Target, a transposase IS200-like domain-containing protein from Bacteroidota: MFITCNSLQNGRNFTATIHQWKQCLTDNRCKDIIIECLQSMVHNKQLELNAFAIMNNHVHIIWQPLGVYPPAQIHSFFTNFTGKQIKNILALHQPTLLEELRFKNLNRVYQIWK

Starting antibody Fv: VH: QVQLKESGPGLVAPSQSLSITCTVSGFSLSLISVNWVRQPPGKGLEWLGMIRRSGYLGYNSALKSRLSISKDNSKSQVFLKMNSLHTDDTARYYCARSRLLSLDYWGQGTTLTVSS VL: DIQMTQSPASLSASVGETVTITCRASGNINDNLAWYQQKQGKSPQLLVYYASYLADGVPSRFSGSGSGTQYSLKINSLQPEDFGSYYCQHSDYELGTFGGGTKLEIK

This is the structural model for those sequences.
Amino acid sequence: MFITCNSLQNGRNFTATIHQWKQCLTDNRCKDIIIECLQSMVHNKQLELNAFAIMNNHVHIIWQPLGVYPPAQIHSFFTNFTGKQIKNILALHQPTLLEELRFKNLNRVYQIWK
Amino acid sequence: QVQLKESGPGLVAPSQSLSITCTVSGFSLSLISVNWVRQPPGKGLEWLGMIRRSGYLGYNSALKSRLSISKDNSKSQVFLKMNSLHTDDTARYYCARSRLLSLDYWGQGTTLTVSS
Amino acid sequence: DIQMTQSPASLSASVGETVTITCRASGNINDNLAWYQQKQGKSPQLLVYYASYLADGVPSRFSGSGSGTQYSLKINSLQPEDFGSYYCQHSDYELGTFGGGTKLEIK
Repeated sequence: MFITCNSLQNGRNFTATIHQWKQCLTDNRCKDIIIECLQSMVHNKQLELNAFAIMNNHVHIIWQPLGVYPPAQIHSFFTNFTGKQIKNILALHQPTLLEELRFKNLNRVYQIWK
Repeated sequence: QVQLKESGPGLVAPSQSLSITCTVSGFSLSLISVNWVRQPPGKGLEWLGMIRRSGYLGYNSALKSRLSISKDNSKSQVFLKMNSLHTDDTARYYCARSRLLSLDYWGQGTTLTVSS
Repeated sequence: DIQMTQSPASLSASVGETVTITCRASGNINDNLAWYQQKQGKSPQLLVYYASYLADGVPSRFSGSGSGTQYSLKINSLQPEDFGSYYCQHSDYELGTFGGGTKLEIK
């Protein structure tokens, strides 16, 4: 899914990939959480959103962090919120896929984003 | 300028059905989810259900057999229906907008009394 | 379904004191918890989302914390306007559940 919101000329590229390229985002509830997070960050004046595309195993986003928020903080909020929500959705609806994302040596620790 | 306003019948007899309309402004129902919450007199908040921007529905499992939520994006309206009313359904009914799974704007609520 | 247990049910404190309200979930809710304030006769207002983030316009004397199954709302240096009821809520993509509420009375 690709959506252009504003001019692409002023944006910064960001790509997030699901760990091991797993198709976790095939479930539309996972895509919905990503869209909802981005909408909320725009509403909270954390960023300007220029464009995004949500694939089944990764996302491409062009955004402008707004002046009071460092880019690293914007990145961290997005990955932390969406990662935890995607984990919750997978735990309920695709537990086998979630288990494939488990850290080998850590009990009940899962990696969603690379 | 985000606003939500509930409109309902006020008084309904037991065993009848409730219909409440939530009219929203300042945001689009095609982009943002709405929840229903009720509060019996002197008691706490009880979540009833939600309709997400996509039309996906969630319901309180204890009330699910009696609840129906729908919307009309073009009219900016969300609808709550509840069947087989009991006196225990007497409450103030709220609609609320959801962002990041949290209810950031609430209507003022409308009171439903279930009585003969 | 996740059950939310909120404590205490009621609480009295003086202006200037610090209070803490807690919520326990019956299973791991992964920070999907919000706090609301409801003043008498008014609609609830969001205080905290995603366990620890303050909603716009909420004074910094409010803070949320916790993880897993245990979460807290802390109010430092209570003010007269903080009187009212407080609710936690767990939400996920499909469901929501409120705690039983805490009535805060200021002496």

The site was largely helical. On the target, acidic Asp32 and Glu36 faced arginines of CDR-H2, a hydrophobic patch around Phe77 and Phe81 met CDR-H3 and CDR-L2, and a polar stretch from Lys84 to Asn88 met CDR-L1. Antibody residues carry the label VH or VL and are numbered sequentially along each chain; unlabelled residues belong to the target. All structures and binding outcomes here were computed, not measured.

## Variant 1: VL N30D

VL N30D, in CDR-L1, came out ahead of the starting design in the prediction. VL Asn30 had hydrogen-bonded to Asn88 and rested against it. The aspartate instead formed a salt bridge with Lys87 and lay against Lys84, with a backbone hydrogen bond. A negative charge probably suited this pair of lysines. The variant became the current lead.

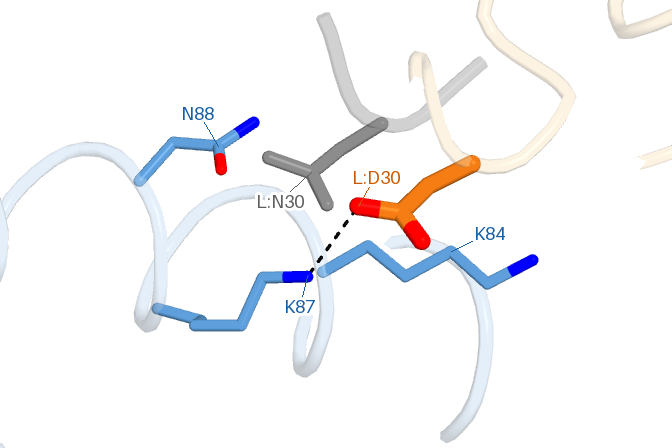
VL N30D beside Lys84, Lys87 and Asn88, with the old side chain gray, the new one orange and target residues blue. In every panel, a dashed line is a polar contact in that particular model; the discussion ignores those that don't recur across predictions.

## Variant 2: VH L100M

The CDR-H3 mutation VH L100M scored level with the current lead and was not kept. Like leucine, methionine touched Cys37, Ser40, Phe77 and Phe81. It added a backbone hydrogen bond to Ser40, while VH Arg53 lost contact with Glu36. The patch apparently accepted either hydrophobic side chain.

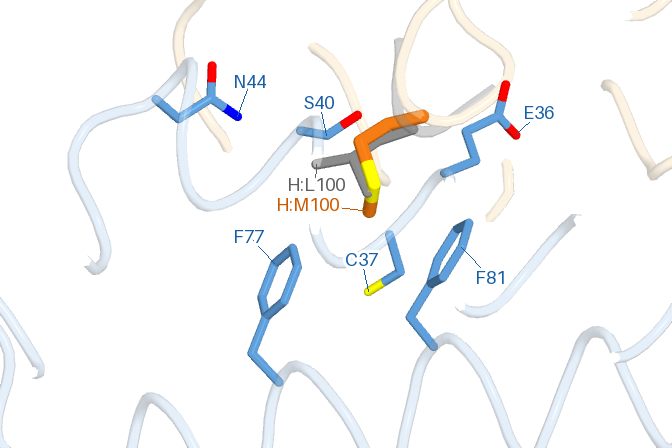
VH L100M with Glu36, Cys37, Ser40, Asn44, Phe77 and Phe81.

## Variant 3: VH R53Q

VH R53Q, in CDR-H2, made no appreciable difference in silico and was set aside. The arginine's salt bridge with Asp32 became a neutral hydrogen bond, and its packing against Glu36 disappeared. New backbone hydrogen bonds from VH Leu100 and VH Leu101 to Glu36 may have compensated.

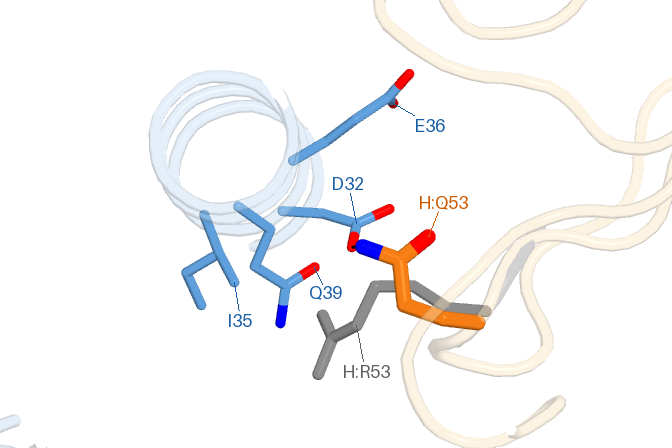
VH R53Q with Asp32, Ile35, Glu36 and Gln39.

## Variant 4: VH L103M

With VH L103M the prediction was essentially unchanged, as was the current lead. Neither side chain at this CDR-H3 position made lasting contact with the target, so the conservative exchange probably had little to act on.

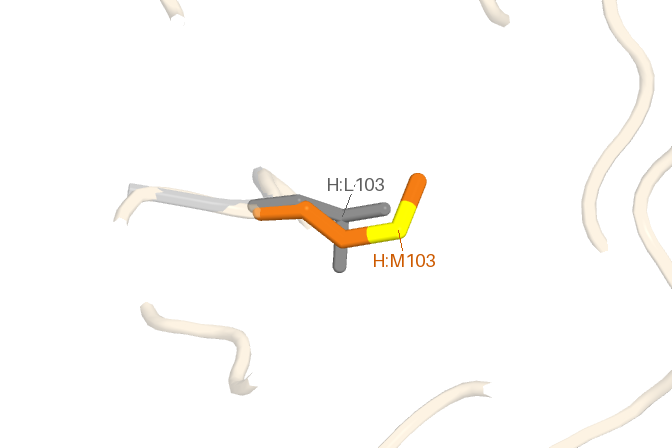
VH L103M, with no target residue near enough to be drawn.

## Variant 5: VH Y56D and VH L101F

Together, VH Y56D and VH L101F tied with the current lead by the score, and neither was retained. In CDR-H2, VH Tyr56 had lain against Arg29, which the shorter aspartate only grazed. In CDR-H3, phenylalanine kept the leucine's contacts with Phe81 and Gln85 and also reached Ile33. The mutations could have been individually neutral or have offset each other.

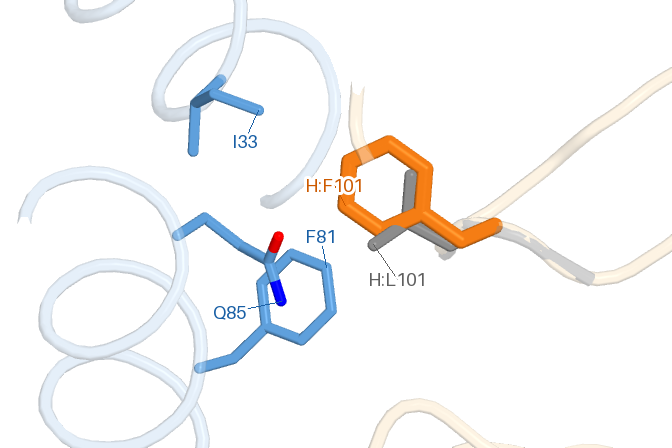
VH L101F with Ile33, Phe81 and Gln85.

## Variant 6: VH Y56E and VL Y49S

The combination of VH Y56E and VL Y49S underperformed in silico and was dropped. Glutamate, longer than aspartate, preserved the packing against Arg29 and added a salt bridge. In the framework, serine lost the hydrogen bond from VL Tyr49 to Asn44, although VH Arg99 picked up that partner. VH Arg53 also lost contact with Glu36. Removing the tyrosine at VL 49 was a plausible cost, but neither mutation was tested alone.

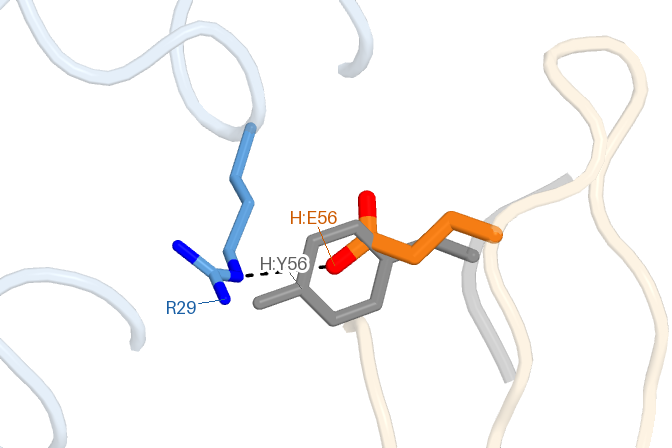
VH Y56E with Arg29.

## Variant 7: VL E94Y

VL E94Y, in CDR-L3, finished about even in the prediction and was not adopted. The glutamate had touched and hydrogen-bonded to His93. Tyrosine did the same, while adding a hydrogen bond to Arg29 and packing against Leu92. The contacts did not explain why this broader footprint brought no gain.

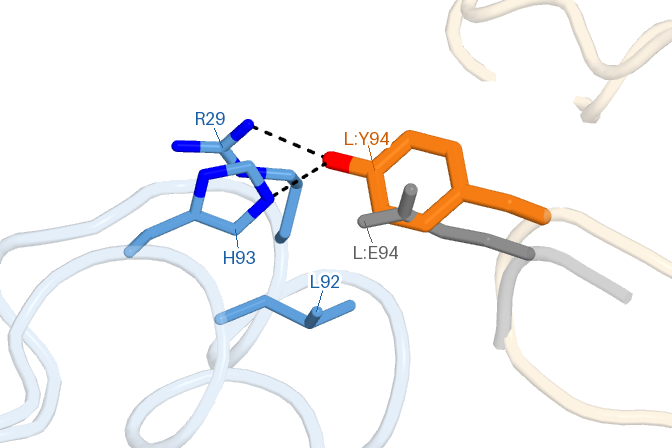
VL E94Y with Arg29, Leu92 and His93.

## Variant 8: VH S33G

The score hardly moved with VH S33G, and the current lead stood. This CDR-H1 serine had only brushed Glu36, and glycine made no stable contact, suggesting that the hydroxyl contributed little.

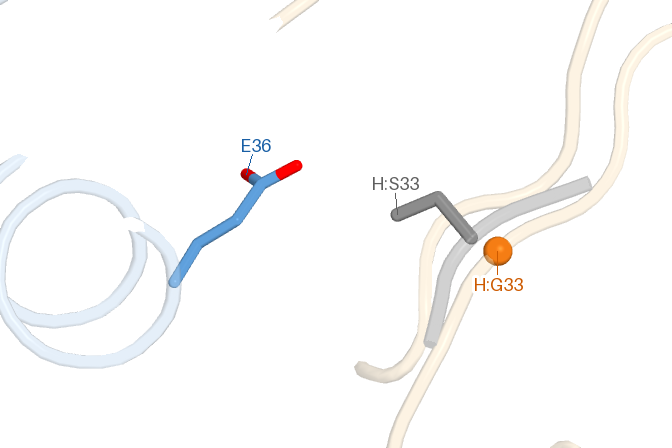
VH S33G with Glu36.

## Variant 9: VH S54G

VH S54G, in CDR-H2, was superior by the score and became the current lead. Both serine and glycine sat at the fringe of Asp32, so direct contact did not account for the gain. Elsewhere, VH Leu100 acquired a backbone hydrogen bond to Glu36 as VH Arg53 stopped packing against that residue. Glycine permits backbone angles that other residues disfavor, and may have let the loops settle differently.

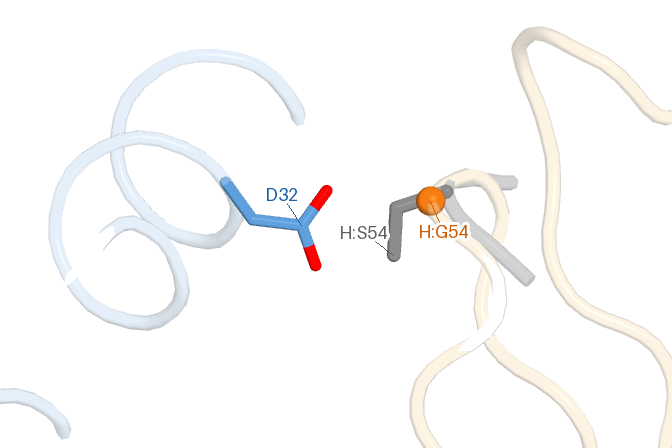
VH S54G with Asp32.

## Variant 10: VH R53L and VL Y50H

Pairing VH R53L with VL Y50H put the variant far behind in the prediction, and it was discarded. Leucine rested on Asp32 and Glu36 but could not replace the arginine's salt bridge with Asp32. VH Arg52 lost its own bridge to Asp32, and VH Leu100 its backbone hydrogen bond to Glu36. In CDR-L2, histidine retained Phe77 but gave up the tyrosine's contact with Phe81. Both the acidic and the aromatic patch thus seemed less well matched, and the loss could not be assigned to either mutation.

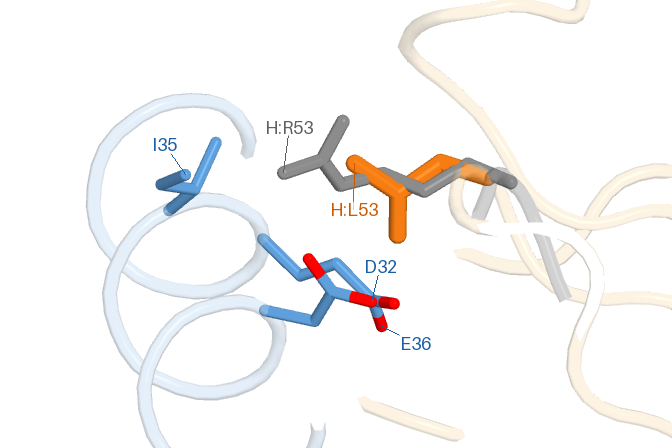
VH R53L with Asp32, Ile35 and Glu36.

## Variant 11: VL D30Q and VL Y49I

VL D30Q with VL Y49I was inferior by the score and was not kept. Glutamine still touched Lys84, as aspartate had, but offered it no complementary charge. Isoleucine, lacking a hydroxyl, lost the hydrogen bond to Asn44. That loss echoed variant 6, although a second mutation again obscured the cause.

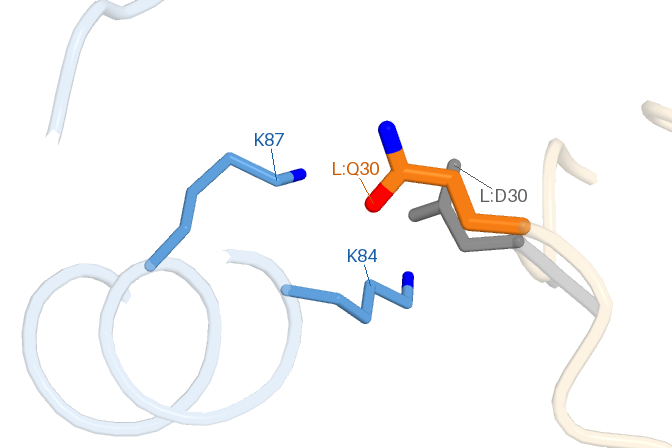
VL D30Q with Lys84 and Lys87.

## Variant 12: VH L101F

On its own, VH L101F came out behind the current lead in the prediction and was rejected. The ring again reached Ile33 as well as Phe81 and Gln85, but the backbone hydrogen bonds from VH 100 and VH 101 to Glu36 disappeared. VH Arg53 also stopped packing on Asp32, and VL Glu94 on His93. The extra bulk may have displaced CDR-H3. The earlier lead had lacked those backbone bonds, which could explain why variant 5 showed no penalty.

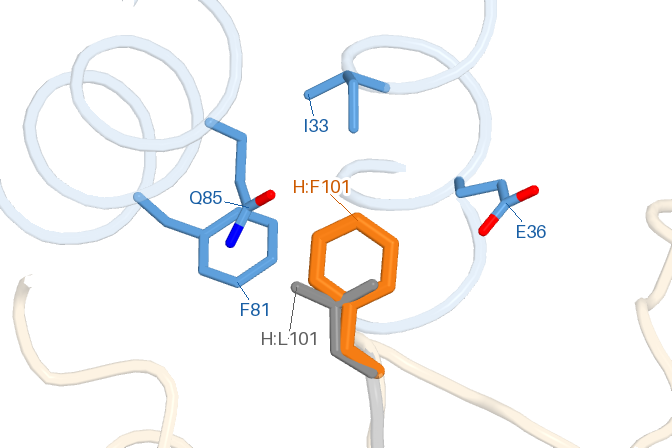
VH L101F with Ile33, Glu36, Phe81 and Gln85.

## Variant 13: VH R53H

VH R53H underperformed the current lead in silico, so arginine stayed. Histidine remained against Asp32, but a hydrogen bond replaced the salt bridge. Shorter and mostly uncharged, it was probably a poorer partner for the carboxylate. Glutamine had also forfeited the bridge without penalty, but on an earlier lead and with new CDR-H3 bonds that histidine did not bring.

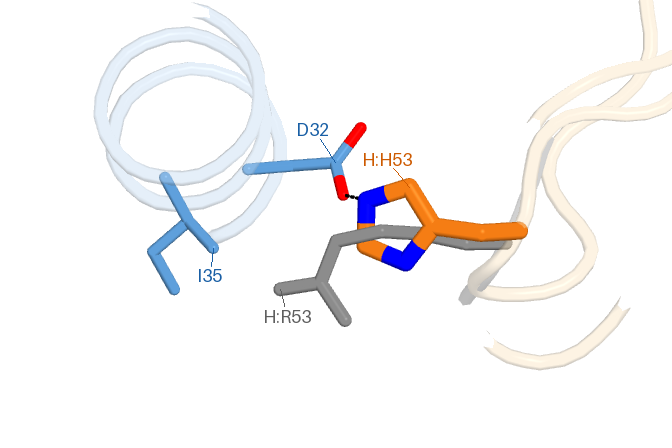
VH R53H with Asp32 and Ile35.

## Variant 14: VH L100M and VL D31N

VH L100M combined with VL D31N outperformed the current lead in silico and replaced it. Methionine preserved the leucine's packing and its backbone hydrogen bond to Glu36, and again added one to Ser40. In CDR-L1, VL Asp31 no longer had its original salt bridge with Lys84, and neither it nor asparagine held a steady contact. Since methionine alone had been neutral on an earlier lead, the gain could have come from either mutation or their combination.

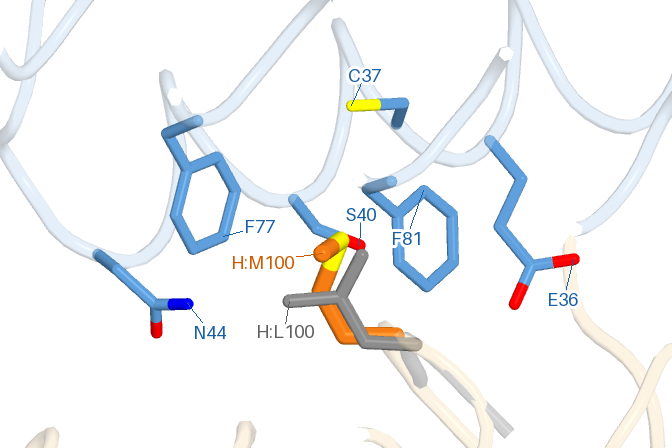
VH L100M with Glu36, Cys37, Ser40, Asn44, Phe77 and Phe81.

## Variant 15: VH L101F

Introduced beside VH Met100, VH L101F fell far behind in the prediction and was not retained. Phenylalanine once more added Ile33 while losing the backbone hydrogen bond to Glu36, and VL Asn28 lost its backbone hydrogen bond to Lys84. The ring apparently fitted poorly once CDR-H3 was anchored to Glu36.

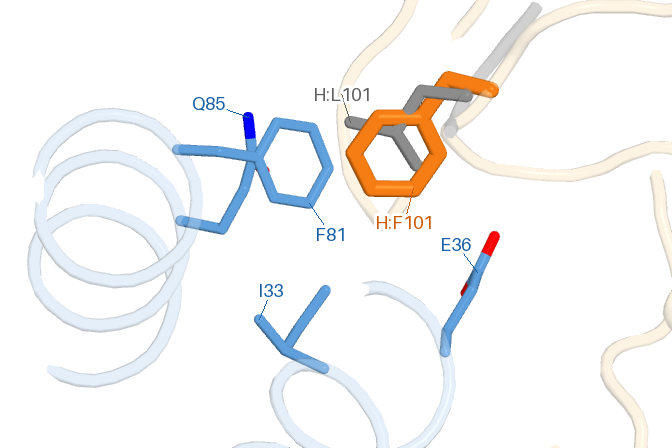
VH L101F with Ile33, Glu36, Phe81 and Gln85.

## The resulting design

Variant 14 was the best overall, carrying VH S54G, VH L100M, VL N30D and VL D31N. It was far superior to the starting design by the score, although its interface was predicted with only moderate confidence.

Final sequence: VH: QVQLKESGPGLVAPSQSLSITCTVSGFSLSLISVNWVRQPPGKGLEWLGMIRRGGYLGYNSALKSRLSISKDNSKSQVFLKMNSLHTDDTARYYCARSRMLSLDYWGQGTTLTVSS VL: DIQMTQSPASLSASVGETVTITCRASGNIDNNLAWYQQKQGKSPQLLVYYASYLADGVPSRFSGSGSGTQYSLKINSLQPEDFGSYYCQHSDYELGTFGGGTKLEIK

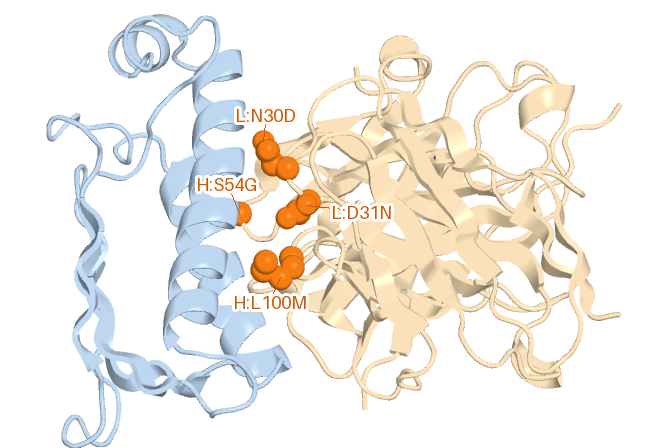
The final complex, with the target pale blue, the antibody pale orange and side chains that differ from the start as orange spheres.

## What the predictions favored

At Asp32 and Glu36, the predictions favored arginines at VH 52 and VH 53, followed by glycine at VH 54. The patch of Cys37, Phe77 and Phe81 took methionine or leucine at VH 100, with leucine at VH 101 and the CDR-H3 backbone bonded to Glu36. Near Lys84 and Lys87, aspartate was preferred at VL 30, while VL 31 needed no charge.

Tyrosines completed the modelled interface: VL 49 at Asn44, VL 50 and VL 53 on the aromatic patch, and VL 93 between Arg29 and Ile89. The evidence for the first two came only from paired mutations, and the others were never varied.

The predictions argued against histidine at VH 53, probably leucine there too, and phenylalanine at VH 101 once the loop was anchored. Extra side-chain contacts were not enough in themselves, especially when they came at the expense of backbone hydrogen bonds.